The starting design was a 94-residue helical minibinder against an Archease domain-containing protein from Planctomycetota. Nothing was tested at the bench: the structures and all changes in binding come from a model's predictions.

Target sequence: MTPNVYRFEFERSVPIEEAEMSLHLALFAVEGLFGEARVRLDASYHVVEPCSAIVVDATTEVGAAVVRVFTSLLLHEFGGDGFSVRRAEPAPPAAVEGKAA

Starting design: SEEDKLIIQFLKLILKIYRASKNPSPEDIEILKQFIIIVISYFEKGKPAKEIIKALFENPELFEAFKAVIKKNGPGIIKEIKKFIRKFKEKIKN

Modelled complex:
């Protein structure tokens, strides 16, 4: 219905590759809750490497769960000073990456 | 915290092992998912790292299945995981 997208931005002390691995842990955990098929269909994210950012689509229940788990992992791994998160503006016209692999 | 960071790095190591596995069984994949779900559950409850590690490694079925998956990926990986667990236990003791 209404798009719900979150943008995570990481401090220089947090390698974007480590943040993406934390997202992969979140995706894997959410697969255990919703099933692999639901996650492949309903979860999507995009890494904006030049900006050290990750955008996660939380429009679906599955996507919202991914954001919740991802945020918890980031807080415990990097602390609240290692990243910021905000709700992004509604769906941009630009091409979106495929489903999370 | 440093303990929480170490736990998450351990989970990332396990995930990398599963991804490098040539023929991961569905049982092995479920074990990793269970590990991650337990850790997240304890984080949300504010549980200390010692309780998280206890829950993960005092479940004999989970621990034996975890060892079986590690053996499939070679003895060098087992050595690295044992070293990581020892470092983590020493960190918690302080």
């Amino acid at each position: 219905m209404t798009p719900n997208v979150y943008r995570f931005e990481f401090e220089r002390s947090v390698p974007i590759e480590e943040a993406e691995m934390s997202l992969h842990l979140a995706l894997f955990a959410v697969e255990g809750l919703f099933g692999e098929a639901r996650v492949r269909l309903d979860a999507s994210y995009h890494v904006v490497e030049p900006c050290s950012a990750i955008v996660v689509d939380a429009t679906t229940e599955v996507g919202a769960a991914v954001v919740r788990v991802f945020t918890s992992l980031l807080l415990h791994e990097f602390g609240g000073d290692g990243f910021s998160v905000r709700r992004a503006e509604p769906a941009p016209p630009a091409a979106v990456e495929g489903k999370a692999a | 915290s440093e303990e929480d960071k170490l736990i998450i790095q351990f989970l990332k190591l396990i995930l990398k092992i599963y991804r490098a596995s040539k023929n991961p069984s569905p049982e092995d994949i479920e074990i990793l998912k269970q590990f991650i779900i337990i850790v997240i559950s304890y984080f949300e409850k504010g549980k200390p790292a010692k309780e998280i590690i206890k829950a993960l490694f005092e479940n004999p079925e989970l621990f034996e299945a975890f060892k079986a998956v590690i053996k499939k990926n070679g003895p060098g990986i087992i050595k690295e995981i044992k070293k990581f667990i020892r470092k983590f236990k020493e960190k918690i003791k302080n």

The binder laid its first two helices across a helical face of the target. On helix 1, K12 formed salt bridges with the target's E18 and E77, and hydrogen bonds to S22 and the E18 backbone. Binder residues I8, L11 and L15 covered a surface that included the target's M21, L25 and L73, while D4 and R19 hydrogen-bonded to the target's H76 and H24, respectively. Helix 2 set K33 and I36 against the target's F28, I40 against its A29 and V69, and F43 against its H76.

Each variant was built from, and compared with, the best design so far, called the template. All mutations were in the binder.

## Variant 1: K5→R

K5→R was predicted to leave binding about the same, and the template was unchanged. Lysine at this helix 1 position only grazed the target's H76 and E77, as did arginine. The swap kept a long, positive side chain at the edge of the interface and added no interaction.

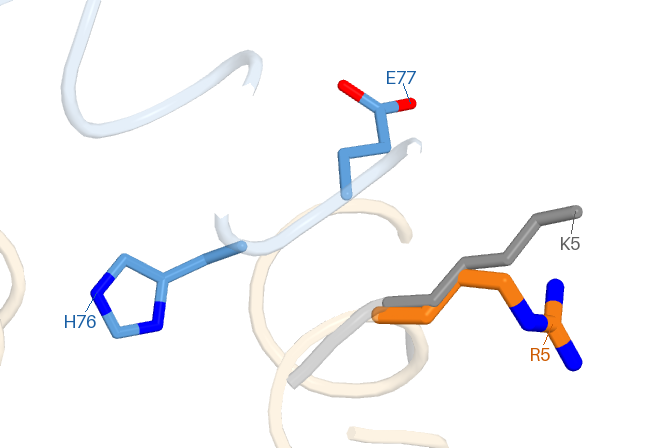
K5→R beside the target's H76 and E77, with the old side chain in gray, the new one in orange and target residues in blue. Only one of the repeated predictions is pictured each time, with dashes for its possible hydrogen bonds; the text follows the consensus of the predictions, so the two can differ.

## Variant 2: F43→S

With F43→S, the design was expected to be a far weaker binder, and it was dropped. The phenylalanine on helix 2 had rested against the target's H76; with serine, the model could not place the binder reliably. A small, polar side chain probably left bare a surface that the aromatic ring had covered.

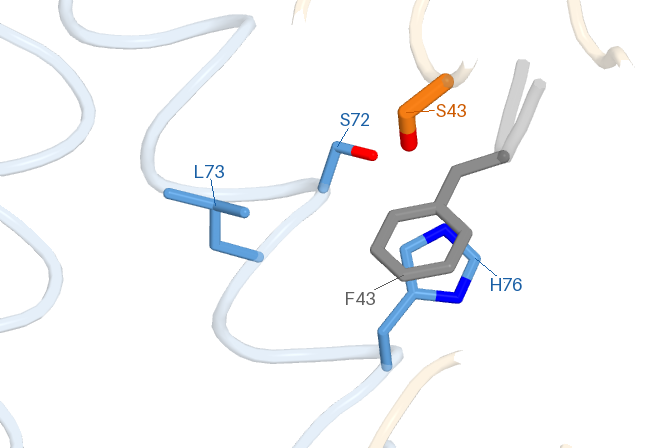
F43→S with the target's S72, L73 and H76.

## Variant 3: I8→K, R19→F, I37→H

Combining I8→K, R19→F and I37→H made binding much less likely, by the model, so none was kept. No dependable binding arrangement emerged. Lysine put a charge where I8 had met the target's L73, H76 and E77. Phenylalanine could not reproduce R19's hydrogen bond to the target's H24, and histidine brought a polar ring near the target's A29 and G32. Any of these could have contributed.

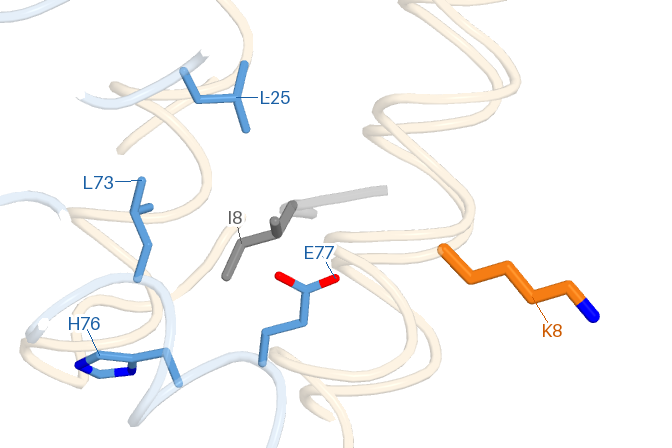
I8→K with the target's L25, L73, H76 and E77, the variant laid onto the earlier design's pose.

## Variant 4: K33→Q

The K33→Q variant was predicted to bind more tightly and became the template. Lysine on helix 2 had leaned on the target's F28 and formed a salt bridge with its E31. Glutamine gave up that bridge but stayed against F28, hydrogen-bonded to its backbone and also contacted the target's G32. Nearby, the binder's I37 gained contact with the target's L33. The shorter, neutral side chain may have let the helices fit more closely, outweighing the lost charge pair.

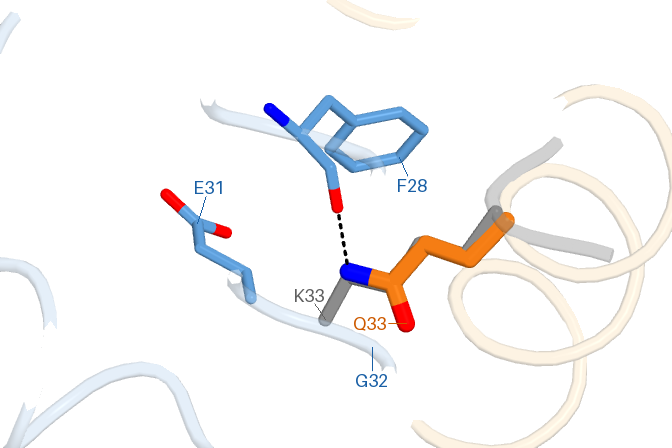
K33→Q with the target's F28, E31 and G32.

## Variant 5: D4→I

D4→I was expected to hurt binding and was not carried forward. Aspartate, near the start of helix 1, had both touched the target's H76 and hydrogen-bonded to it. Isoleucine kept only the touch. The cost could have come from the missing bond or from a bulky, branched side chain fitting poorly here; this mutation could not separate the two.

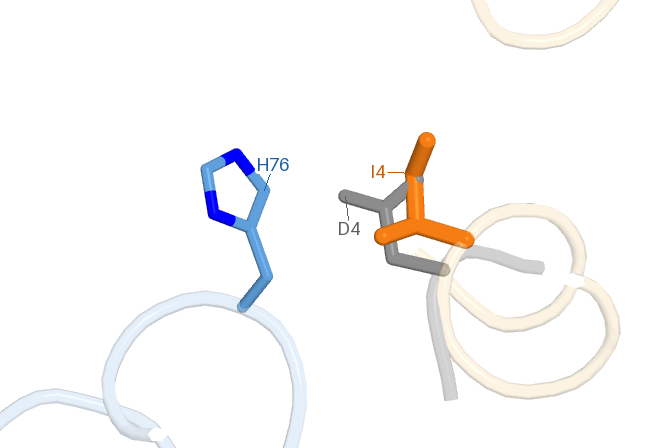
D4→I next to the target's H76.

## Variant 6: K12→E

After K12→E, the design was predicted to bind far more weakly, and the template stayed. The lysine had lain along the target's M21, S22 and L25, with its positive tip bridging E18 and E77. Glutamate put a negative charge between those two acidic residues. Repulsion, together with the loss of the lysine's bonds, probably explained why the model found no convincing complex.

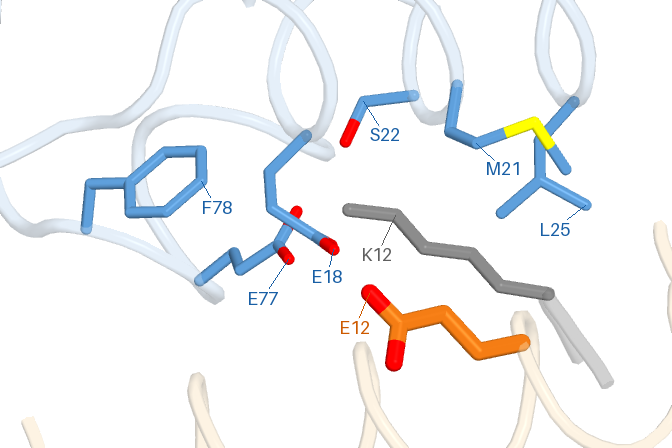
K12→E laid onto the earlier design's pose, among the target's E18, M21, S22, L25, E77 and F78.

## Variant 7: D4→E, L32→A, Q33→M

D4→E, L32→A and Q33→M together gave what was expected to be a much weaker binder, which was set aside. Glutamate preserved the hydrogen bond to the target's H76, and alanine still touched the target's F28. Methionine lay against the target's F28, E31 and G32 but lost glutamine's backbone hydrogen bond. The binder's I29 also lost contact with the target's F28, and its F43 with the target's L73. A looser fit along helix 2 was a plausible cause, though no mutation could be singled out.

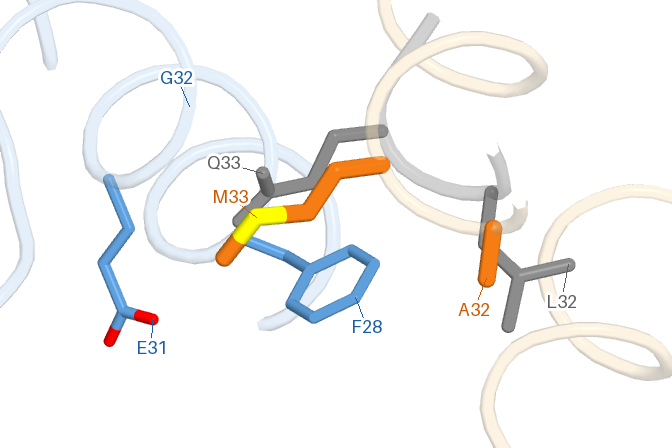
Q33→M and L32→A with the target's F28, E31 and G32.

## Variant 8: K16→R

The model saw little difference in binding with K16→R, so lysine stayed. Both side chains reached from helix 1 to the target's M21. Each has a flexible hydrocarbon stem that can lie against methionine, which may be all this contact required.

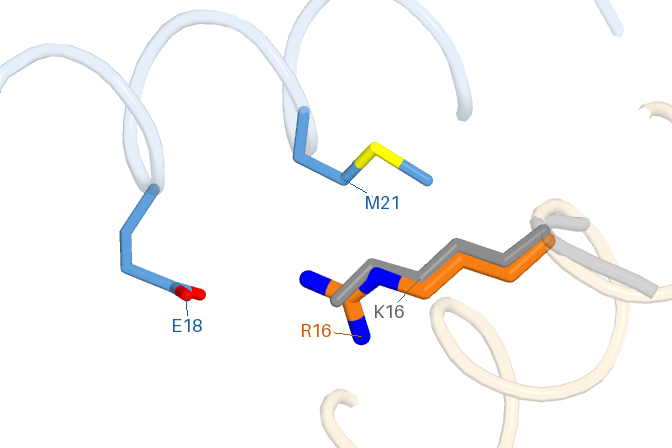
K16→R near the target's E18 and M21.

## Variant 9: D4→A, Y18→K, E44→L

The variant carrying D4→A, Y18→K and E44→L was expected to be a stronger binder, and all three mutations entered the template. Alanine touched the target's H76 without a hydrogen bond, and lysine took over tyrosine's contact with the target's F28. Leucine gave up glutamate's salt bridge to the target's R68 and only brushed R68, V69 and S72. The target's L73 gained contact with the binder's I40 and lost it with the binder's F43.

These contacts did not readily explain the gain, and no mutation could be credited alone. They did suggest that the hydrogen bond at binder position 4 and the salt bridge at 44 were dispensable in this combination.

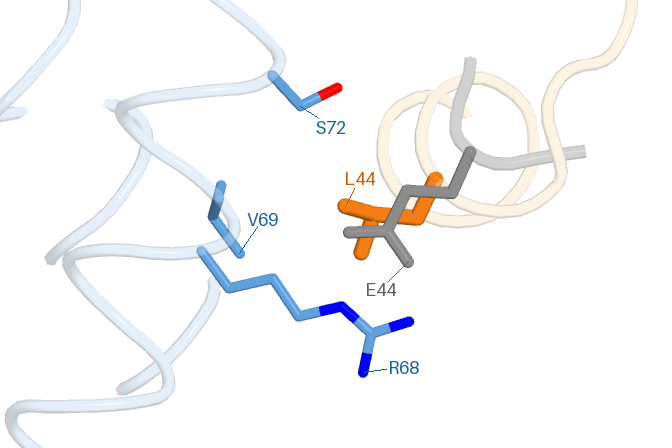
E44→L with the target's R68, V69 and S72.

## Variant 10: A4→S, K12→D, Q33→H

By the model, a design with A4→S, K12→D and Q33→H was far less likely to bind, and it was discarded. Its position on the target was too uncertain to read new contacts. Aspartate repeated the charge reversal beside the target's E18 and E77, making it the leading suspect. However, serine also altered the side chain facing the target's H76, and histidine replaced the glutamine bonded to the target's F28 backbone.

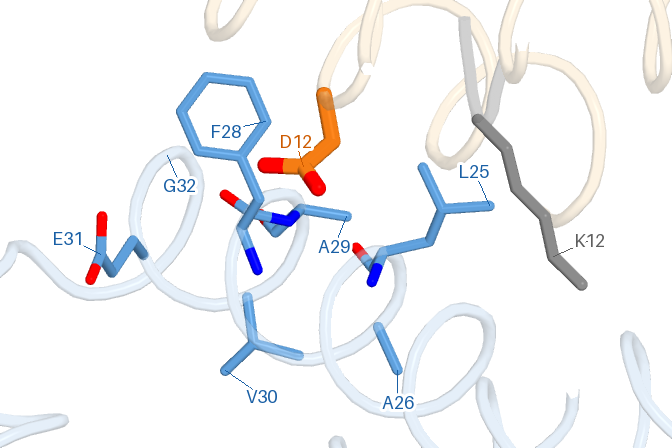
K12→D, with the variant laid onto the earlier design's pose and the target's L25, A26, F28, A29, V30, E31 and G32 drawn.

## Variant 11: I8→N, I37→T, F43→Q

I8→N, I37→T and F43→Q were jointly predicted to weaken binding and were not kept. Asparagine hydrogen-bonded to the backbone of the target's L73 and still met E77, but lost isoleucine's packing against L73 and H76. Threonine only skimmed the target's A29, where isoleucine had covered A29, G32 and L33. Glutamine stayed against the target's H76.

The binder's Q33 and L44 gained contact with the target's E31 and S72, respectively. Those additions apparently did not repay the replacement of hydrophobic side chains with polar ones.

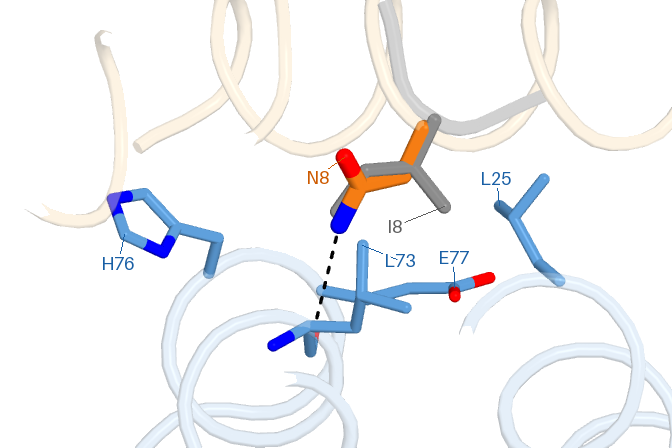
I8→N with the target's L25, L73, H76 and E77.

## Variant 12: I8→M, K12→R, L15→F

Making I8→M, K12→R and L15→F at once was expected to hurt binding badly, so the template held. Each mutation preserved charge or hydrophobicity, yet the model settled on no reliable complex. Arginine has a broader tip than the lysine between the target's E18 and E77, and phenylalanine is bulkier than the leucine nestled among the target's M21, H24, L25 and F28. Methionine also reshaped the side chain facing the target's L73. Helix 1 may have depended on shape as much as on chemistry.

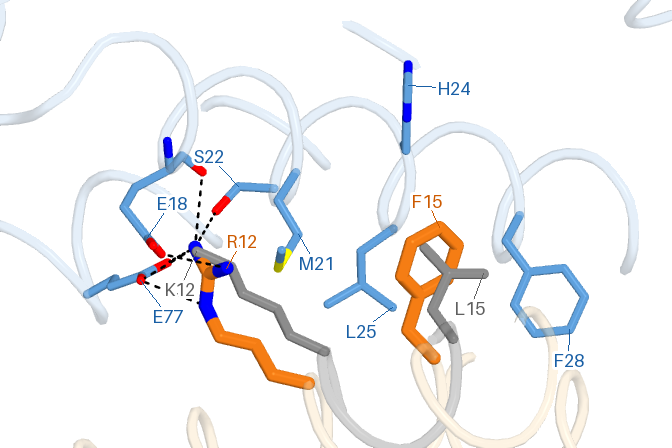
K12→R and L15→F with the target's E18, M21, S22, H24, L25, F28 and E77.

## Variant 13: P48→T

Predicted binding hardly moved with P48→T, and proline was retained. This position lay in a binder loop, where neither residue made lasting contact with the target. Any added flexibility seemed to matter little to the interface.

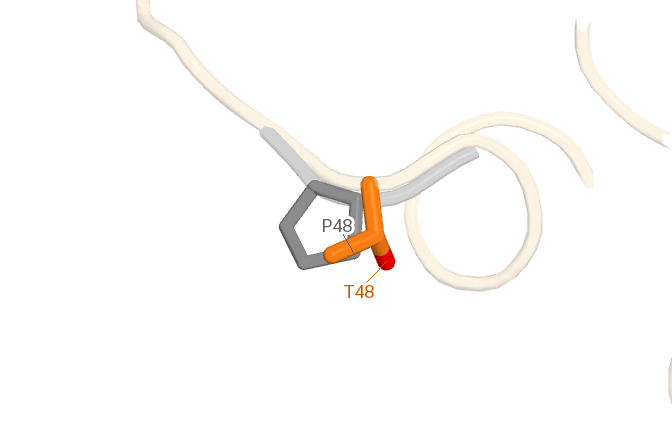
P48→T, with no target residue close enough to be drawn.

## Variant 14: L32→F

The L32→F variant was expected to bind about as well as the template, which it did not replace. Leucine on helix 2 had been just within reach of the target's F28, and phenylalanine made fuller contact. That ring was already flanked by other binder side chains, so extra coverage may have offered little.

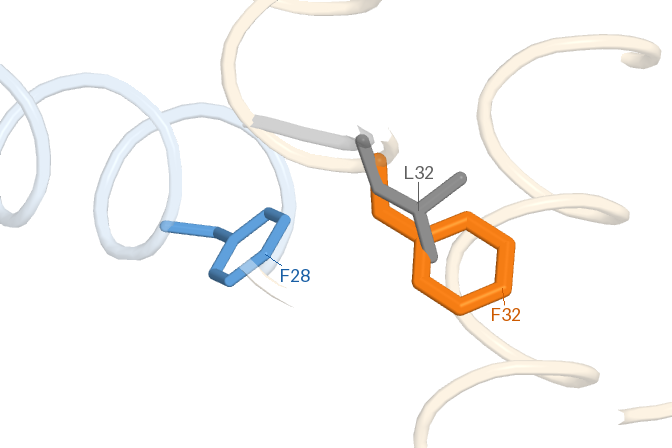
L32→F beside the target's F28.

## Variant 15: I8→N

On its own, I8→N was predicted to make binding far weaker, and isoleucine stayed. The model could no longer dock the binder with confidence. A polar amide was probably a poor substitute for the hydrocarbon that had faced the target's L73, H76 and E77. The same mutation had been part of a milder loss in variant 11, a warning that the effects of mutations need not simply add.

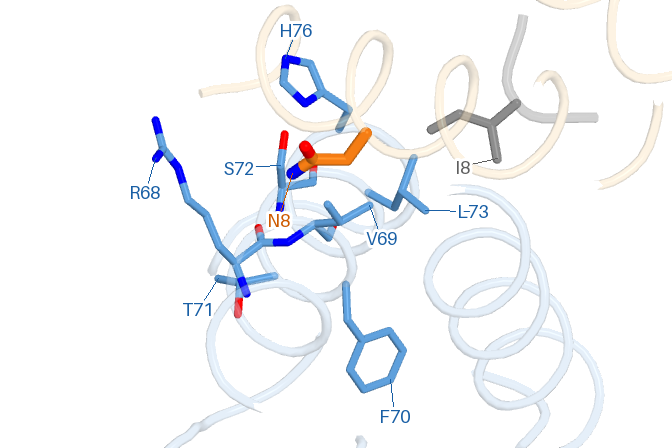
I8→N, with the variant laid onto the earlier design's pose and the target's R68, V69, F70, T71, S72, L73 and H76 drawn.

## Variant 16: K18→I, L32→G, L44→A

With K18→I, L32→G and L44→A, the design was expected to be a much weaker binder and was abandoned. Isoleucine maintained contact with the target's F28, while glycine lost leucine's faint touch on that ring. Alanine grazed only the target's S72, where leucine had also reached R68 and V69. These small changes hardly accounted for so large a drop. Glycine may have destabilized helix 2, but it was not tried alone.

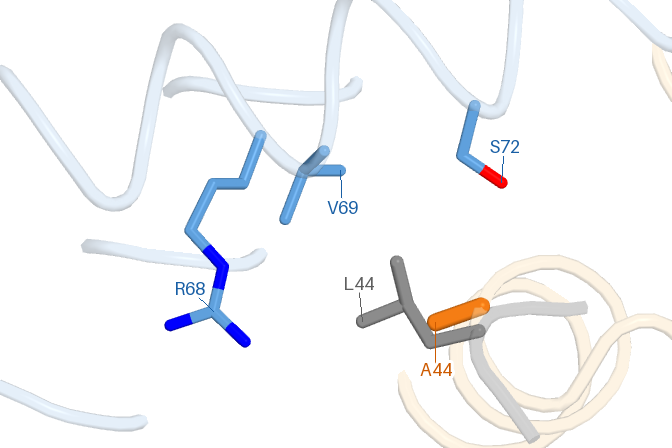
L44→A with the target's R68, V69 and S72.

## Variant 17: L11→R, K12→Y, I37→R

L11→R, K12→Y and I37→R left the design much less likely to bind, by the model, and none was adopted. No trustworthy placement was found. Tyrosine could not supply lysine's salt bridges to the target's E18 and E77. The arginines introduced charge where L11 had met the target's L25 and where I37 had met its A29, G32 and L33. All three changes plausibly mismatched the surface they faced.

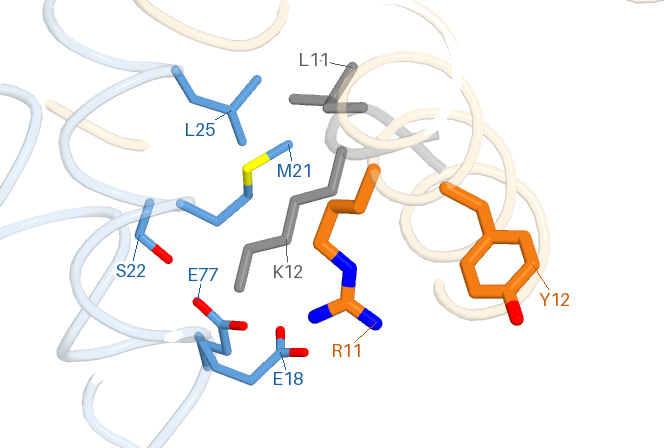
K12→Y and L11→R laid onto the earlier design's pose, with the target's E18, M21, S22, L25 and E77.

## Variant 18: I8→V, A49→P, P60→E

A design with I8→V, A49→P and P60→E was predicted to bind more tightly and took over as the template. Valine kept contact with the target's E77 but no longer lay against L73 or H76, while the binder's F43 regained the target's L73. Positions 49 and 60, on binder helices 3 and 4, made no steady target contact before or after. A smaller hydrophobic residue at position 8 may have let the interface settle, or the proline changes may have acted through the binder's fold. Their contributions could not be separated.

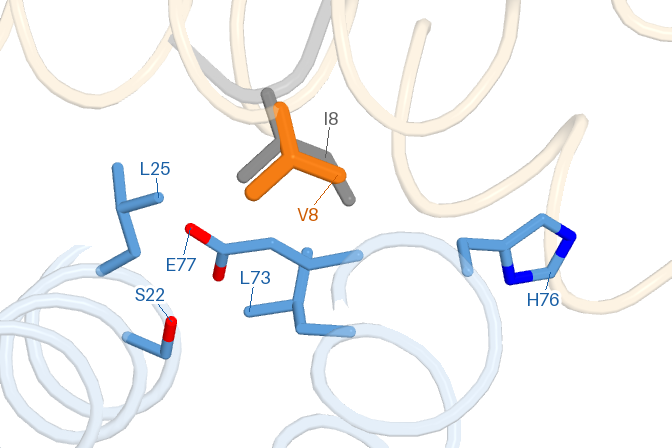
I8→V with the target's S22, L25, L73, H76 and E77.

## The final design and its target

Variant 18 was the best design overall, carrying D4→A, I8→V, Y18→K, K33→Q, E44→L, A49→P and P60→E. It was predicted to bind far more tightly than the starting design, with a confidently modelled interface.

Final design: SEEAKLIVQFLKLILKIKRASKNPSPEDIEILQQFIIIVISYFLKGKPPKEIIKALFENEELFEAFKAVIKKNGPGIIKEIKKFIRKFKEKIKN

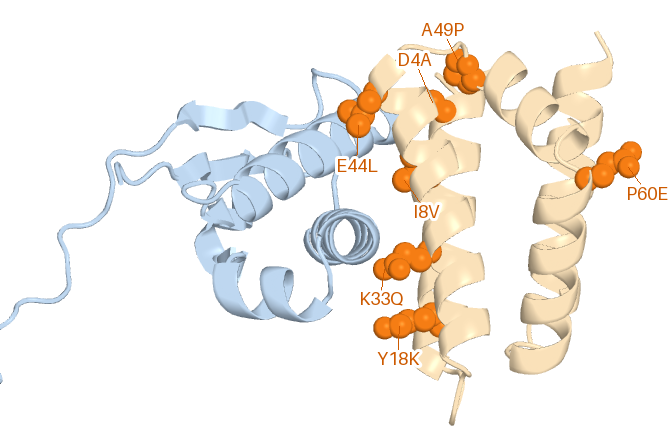
The whole final complex, with the target in pale blue, the binder in pale orange and side chains that differ from the start as orange spheres.

The predictions favored lysine at binder position 12, between the target's E18 and E77. Every variant that replaced it fared far worse, although only glutamate was tried alone. Around it, they favored aliphatic side chains: L11, L15 and I36 over the target's L25, I37 against its A29, G32 and L33, and I40 against its V69 and L73. Position 8 suited isoleucine or, in the final combination, valine. At position 43, phenylalanine covered the target's L73 and H76, and at 33, neutral glutamine bonded to the target's F28 backbone was preferred over a salt-bridging lysine. The binder's R19 kept its hydrogen bond to the target's H24, but its value was never isolated.

The predictions argued against an acidic residue at position 12, serine at 43, asparagine at 8 and isoleucine at 4. Less directly, they discouraged charge in the hydrophobic patches, extra bulk at 15 and glycine in helix 2. The swaps at 5, 16 and 48, and a larger ring at 32, made little difference. Overall, the model favored a well-placed lysine surrounded by closely fitting hydrophobic side chains, with salt bridges at the rim proving expendable.